# Stepwise mutation of a minibinder against a Pseudomonas DUF3828 protein

The target was a DUF3828 domain-containing protein from Pseudomonas.

Target sequence: MADASASAQQTTQSFYSWYLKRLSDDKVPLNDNPQQMQQYVTQSLIKSIDKQAKSEDGLDEDYFIKSQDYDDSWLTHIQVTETATKGASAQENVVLGTTQDNSQVLNVTLSKDKDGWKITGVEIVPTEQ

Starting binder: MDYRELFELFARIFKGVPRSQRWPFYLFVRFQAKRYFEEQGDPEQFKLFRRGLKEAYRERRRQ

Predicted structure:
């Protein structure tokens, strides 16, 4: 699953492939697969998401896909492009899906530690449509 | 339960659900619909229902 020698791009590709598969099996990986989540995502991000989930407002969508639900086309169409790399930090553009009608575009940030690259944040990139 | 009844229940109740529970409520309704259409042998109808439910949630959240 996660590989300490994997690049930032490979890490993100593997994460979203795994994560979307878990969602398609009606799982919530932060709750159902916490050990695997920790291989892909920093502890600080996990703690931040958990804090928001327990807040008065809670979560109104999934943090990692920035949507309340996935689209079936995302399971087979994940495109990761590095947009910046500086030392032990990386930024990536992630496109889920194949068309503007159902695609999701994300900005994913990563940092590298002794165990490899891990996701530090996800933000939506608004589409022009 | 008929899928139209489930959709209408979602639409009617949504604004009364506490903010922190609205996404869990969406997921609950989606899961119930999935079971219903699987029991009816009609998973393609579930896909259509799910698409409508996703749009309904998105629209109501913006309001």
């Amino acid at each position: 699953m996660a590989d300490a020698s994997a690049s930032a791009q490979q890490t993100t590709q593997s994460f979203y492939s795994w994560y979307l598969k878990r969602l398609s099996d009606d799982k919530v990986p932060l709750n159902d697969n916490p050990q695997q989540m920790q291989q892909y995502v920093t502890q600080s991000l996990i703690k931040s998401i958990d804090k928001q989930a327990k807040s008065e407002d809670g979560l109104d969508e999934d943090y990692f896909i920035k949507s309340q639900d996935y689209d079936d086309s995302w399971l087979t169409h994940i495109q990761v492009t590095e947009t910046a790399t500086k030392g032990a930090s990386a930024q990536e553009n992630v496109v889920l899906g194949t068309t503007q009608d159902n695609s999701q575009v994300l900005n994913v940030t990563l940092s590298k530690d002794k165990d490899g690259w891990k996701i530090t944040g996800v933000e939506i990139v608004p589409t022009e449509q | 339960m008929d899928y139209r009844e489930l959709f209408e229940l979602f639409a009617r109740i949504f604004k009364g659900v506490p903010r922190s529970q609205r996404w869990p409520f969406y997921l609950f309704v989606r899961f119930q619909a999935k079971r219903y259409f699987e029991e009816q042998g009609d998973p393609e109808q579930f896909k259509l229902f799910r698409r409508g439910l996703k749009e309904a949630y998105r629209e109501r959240r913006r309001q």

All structures and outcomes here were computed by a predictive model, and none was confirmed by experiment.

## Step 1: P24V and K54N

Binder P24 grazed target L59, while binder K54 touched target D69, formed a salt bridge with D71 and hydrogen-bonded to the Q68 and Y70 backbone. With P24V and K54N, the model rated binding less likely, so the starting design remained the template. N54 reached only target D69, suggesting that asparagine was too short, although P24V may have contributed.

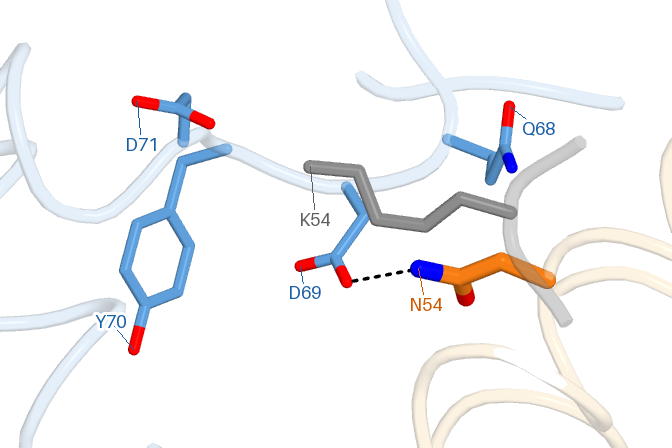
K54N beside target Q68–D71, with the old side chain gray, the new one orange and target residues blue. The close-ups each come from a single predicted structure, whose polar contacts are dashed; the text follows the consensus of the predictions, so the two can differ.

## Step 2: S20R and Q32E

In the binder's second helix, S20 rested against target D57, and Q32 had no lasting partner. S20R with Q32E was predicted more likely to bind and became the template. R20 still met D57 and E32 gained no partner, so the contacts did not explain the improvement.

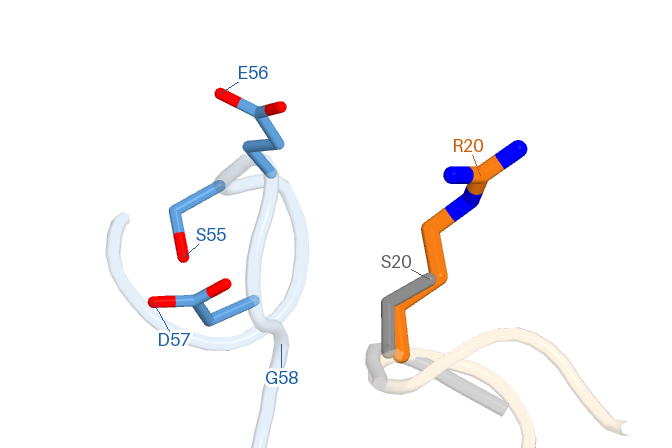
S20R beside target S55–G58.

## Step 3: K34Y and R61P

Binder K34 formed a salt bridge with target D26, as R61 did with target D60 and E61. K34Y with R61P made binding far less likely in the model and was discarded. Neither replacement held a contact, and binder R50 lost target D72. Proline may also have disturbed the end of the third helix.

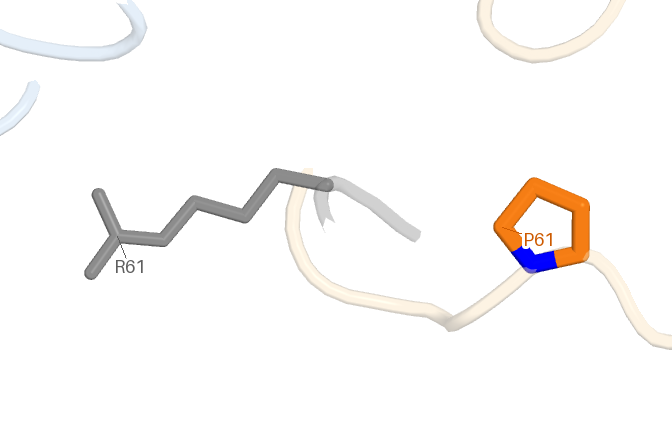
R61P, with the old binder laid onto the new pose.

## Step 4: A11K and R61L

A11K changed a position without stable target contacts, and R61L replaced the arginine paired with target D60 and E61. Predicted binding was about as likely as before, and the template stood. L61 lay against D60, while binder R19 and K47 gained salt bridges to target D60 and D72, perhaps compensating for those lost.

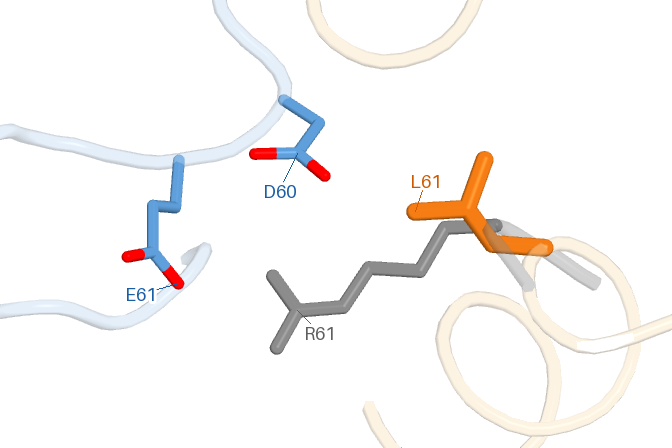
R61L beside target D60 and E61.

## Step 5: Y26K, F31M and R50Y

Binder Y26 touched target Q68 and D69, F31 touched target D26, and R50 engaged target D69, D72 and the Y70 backbone. The model found the triple mutant far less likely to bind, and it was dropped. It could not be placed reliably, so neither its contacts nor the responsible mutation could be identified.

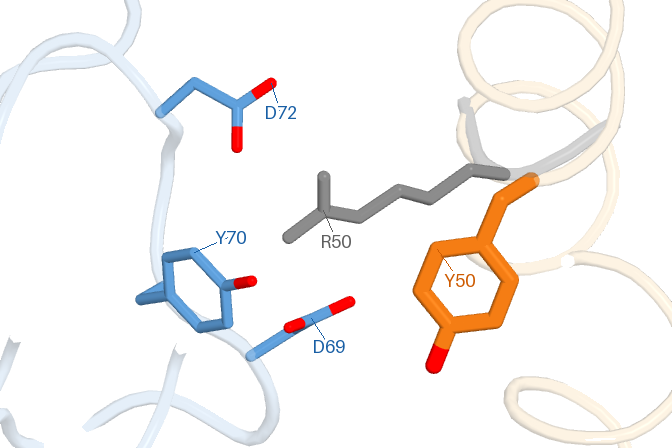
R50Y laid onto the template's pose, near target D69, Y70 and D72.

## Step 6: F14I and K34H

Binder F14, in the first helix, made no lasting target contact, whereas K34 paired with target D26. Together, F14I and K34H raised the predicted likelihood of binding and entered the template. H34 lay against D26 and hydrogen-bonded to it, and binder R19 gained a salt bridge to target D57. The ring may have fitted better than flexible lysine, but its effect was not separated from that of F14I.

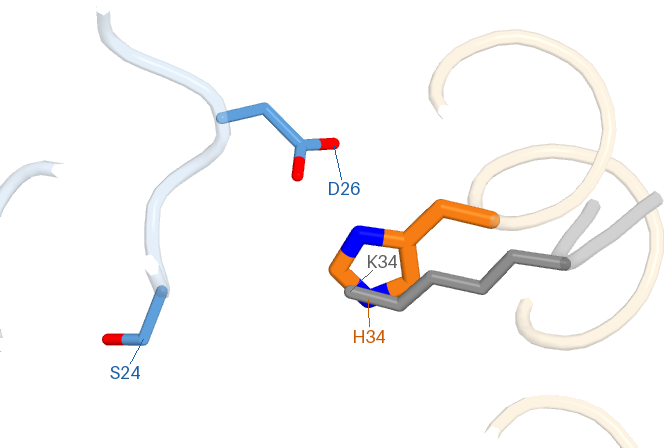
K34H beside target S24 and D26.

## Step 7: R20M and R50L

Binder R20 skimmed target residues K54–G58, while R50 engaged target D69, Y70 and D72. R20M with R50L was less likely to bind, by the model, and was not kept. M20 remained peripheral, and L50 only brushed D69. Removing a positive charge from between two aspartates was the likelier cause.

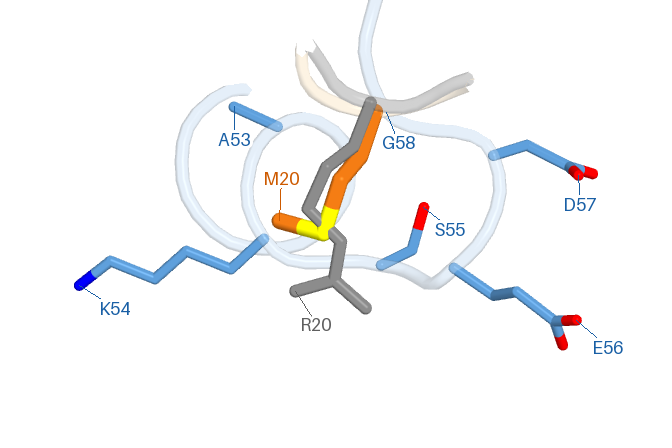
R20M beside target A53–G58.

## Step 8: R30Y and F31I

Binder R30 bridged target D26 and D69, and F31 covered target D26 and V28. After R30Y and F31I, modelled binding was far less likely, and the template stayed. Y30 instead met target K27, V28 and D32, and I31 met target N31. Without the arginine, the helix probably lost a tether between the two acidic loops.

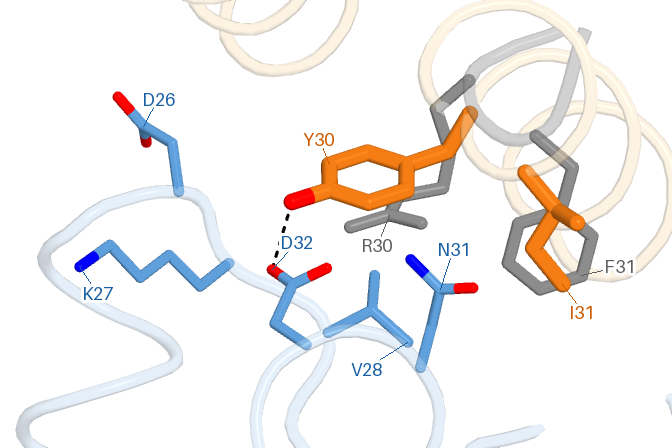
R30Y and F31I near target D26–V28, N31 and D32, with the old binder laid onto the new pose.

## Step 9: W23Q and R61W

Binder W23 lay across target L59–D62 and Q68, hydrogen-bonding to the Q68 backbone, and R61 paired with target D60 and E61. The model judged W23Q with R61W less likely to bind, and both were dropped. Q23 kept the hydrogen bond but covered less of the loop, while W61 touched D60 without a salt bridge. Losing the broad ring at position 23 plausibly mattered.

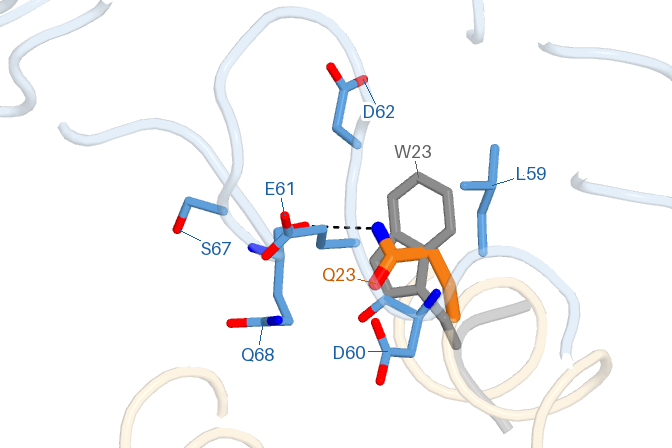
W23Q beside target L59–D62, S67 and Q68.

## Step 10: R30M, K47F and R58Q

These mutations removed three positive binder residues: R30, paired with target D26 and D69; K47, paired with target D72; and R58, hydrogen-bonded to target Q68. Predicted binding became far less likely, and the variant was set aside. No dependable pose emerged, though weaker attraction to this acidic surface was a reasonable explanation.

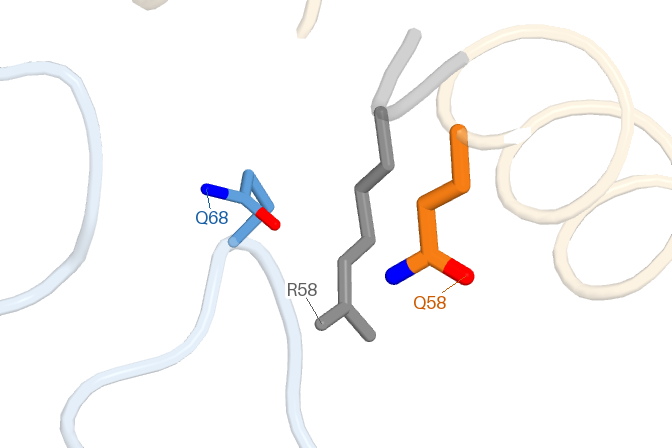
R58Q laid onto the template's pose, near target Q68.

## Step 11: R20M, L27E and F31Y

Binder R20 lightly touched the target loop around D57, L27 grazed target Q68, and F31 met target D26 and V28. By the model, the mutant was less likely to bind, leaving the template unchanged. M20 stayed marginal, E27 found no partner, and Y31 kept only D26. The acidic surface may have repelled the added glutamate.

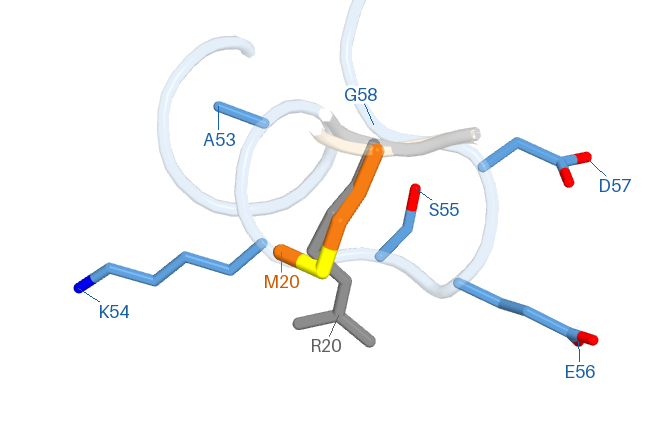
R20M near target A53–G58.

## Step 12: K54L

In this template, binder K54 simply leaned on target D69, without its original salt bridge. K54L alone made binding more likely in the model and was carried forward. L54 kept that contact, binder R30 settled against D69, and binder R50 regained its hydrogen bond to the target Y70 backbone. An uncharged side chain of sufficient size apparently suited this spot.

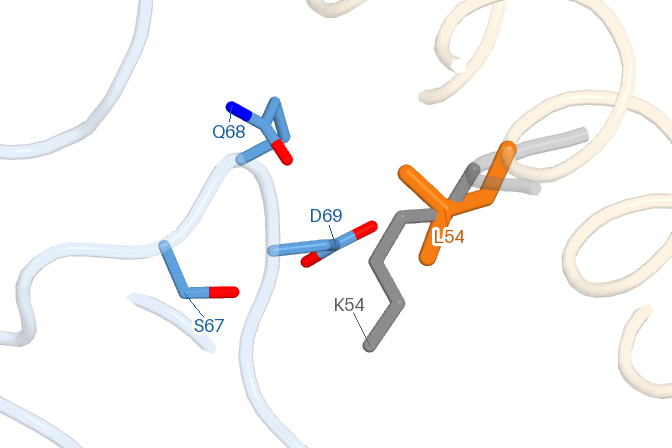
K54L beside target S67–D69.

## Step 13: F31M and L54Q

Binder F31 contacted target D26 and V28, and L54 contacted target D69. F31M with L54Q left the predicted likelihood of binding essentially unchanged and was not adopted. M31 retained D26, while Q54 touched target Q68 and D69 and hydrogen-bonded to the latter's backbone. Position 54 therefore seemed not to require a hydrophobic residue.

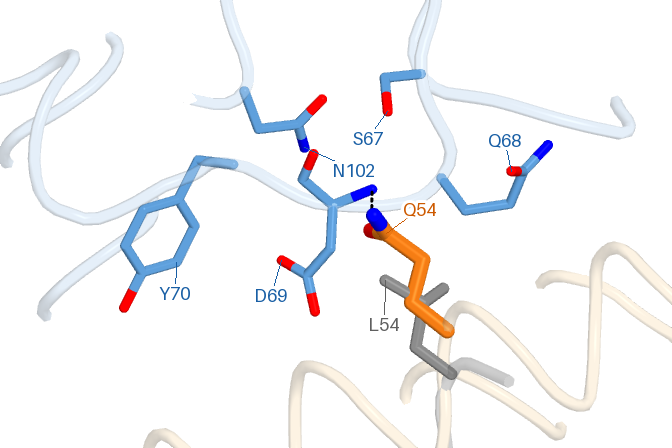
L54Q beside target S67–Y70 and N102.

## Step 14: W23E and K47Y

Binder W23 spanned target L59–D62 and Q68, whereas K47 scarcely reached target D72. W23E with K47Y was computed to be far less likely to bind and was rejected. The binder shifted, with E23 against target D60 and E61 and Y47 against D72. Exchanging a large ring for a carboxylate among acidic residues probably cost packing and added repulsion.

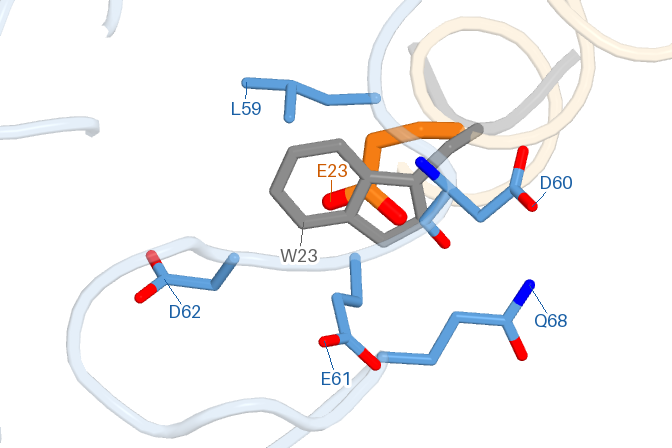
W23E beside target L59–D62 and Q68.

## Step 15: F31I

F31I alone replaced the binder ring lying on target D26 and V28. The model saw binding as about equally likely, and the template kept F31. I31 touched only D26, so the V28 contact appeared dispensable. This also pointed to R30Y as the main liability in step 8, albeit on an earlier template.

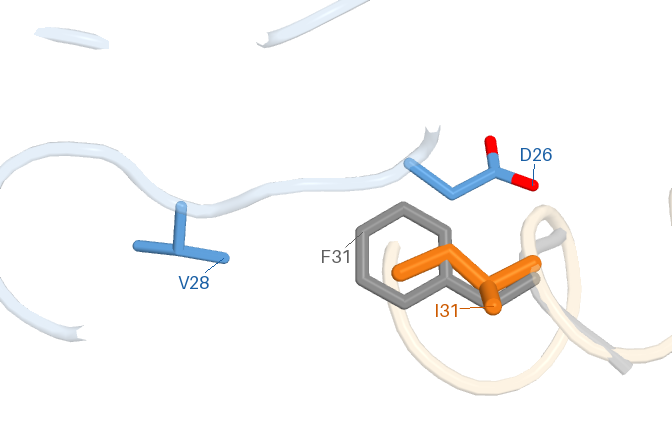
F31I beside target D26 and V28.

## Step 16: R20S, F31I and H34K

Binder R20 skirted the target loop around D57, while F31 and H34 shared target D26. Restoring S20 and K34 alongside F31I lowered the modelled likelihood of binding, and the template held. In a shifted pose, S20 met D57, K34 paired with D26, and I31 lost contact. Since F31I alone was tolerated, one or both reversions probably contributed.

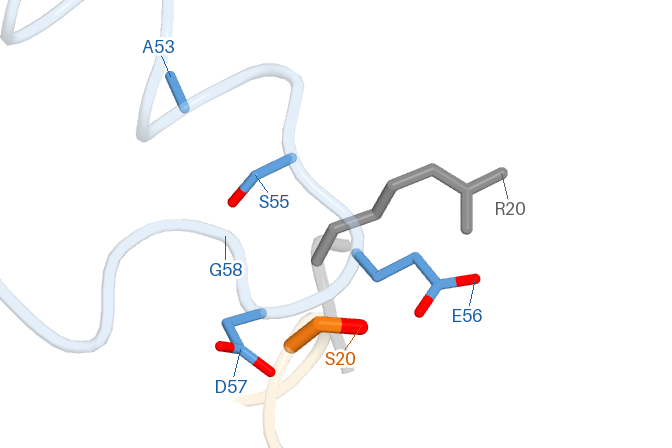
R20S beside target A53 and S55–G58.

## Step 17: W23F, K47Q and R58Q

Binder W23 covered target L59–D62 and Q68, K47 grazed target D72, and R58 hydrogen-bonded to target S67 and Q68. The triple mutant was more likely to bind, by the model, and became the template. F23 kept most of the packing but lost L59 and the hydrogen bond to the Q68 backbone. Q47 stayed marginal, and Q58 still bonded to Q68.

Binder Y26, R30 and L54 gained contacts with target Q68, although Y26 released target D69 and R30 released target D26. The smaller ring may have allowed this rearrangement, but none of the three mutations was tested alone.

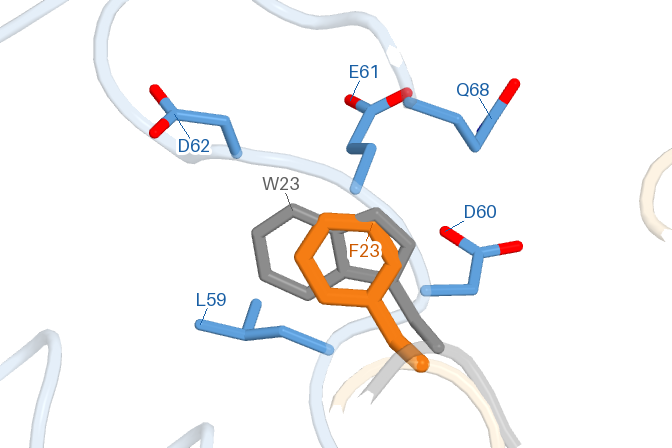
W23F beside target L59–D62 and Q68.

## The resulting design

The best design carried F14I, S20R, W23F, Q32E, K34H, K47Q, K54L and R58Q. The model placed it confidently and rated it far more likely to bind than the starting binder.

Final binder: MDYRELFELFARIIKGVPRRQRFPFYLFVRFEAHRYFEEQGDPEQFQLFRRGLLEAYQERRRQ

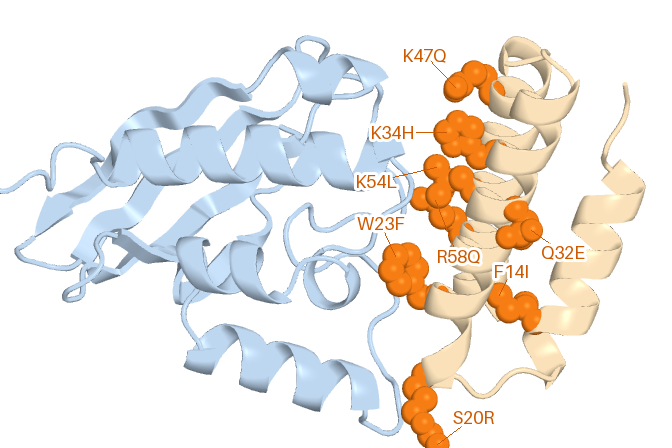
The final complex, with the target pale blue, the binder pale orange and mutated side chains as orange spheres.

## What the predictions favored

The predictions favored arginines facing the target's acidic loops, chiefly binder R30 at target D69 and binder R50 between target D69 and D72. Every variant lacking either fared worse, though each carried other mutations. Binder R19 and R61 added salt bridges to target D57 and D60, but positive charge appeared optional at binder positions 47, 58 and 61.

Packing seemed best with an aromatic ring at binder position 23, over target D60–D62 and Q68, and uncharged leucine or glutamine at binder position 54. Binder Y26, Y57 and Q58 also met target Q68, although Y57 was never varied. Beside target D26, histidine at binder position 34 accompanied better predictions, and position 31 accepted several hydrophobic side chains.

The changes to avoid, all inferred from combined mutations, were acidic residues at binder positions 23 and 27, loss of the ring at 23, removal of R30 or R50, and proline at 61.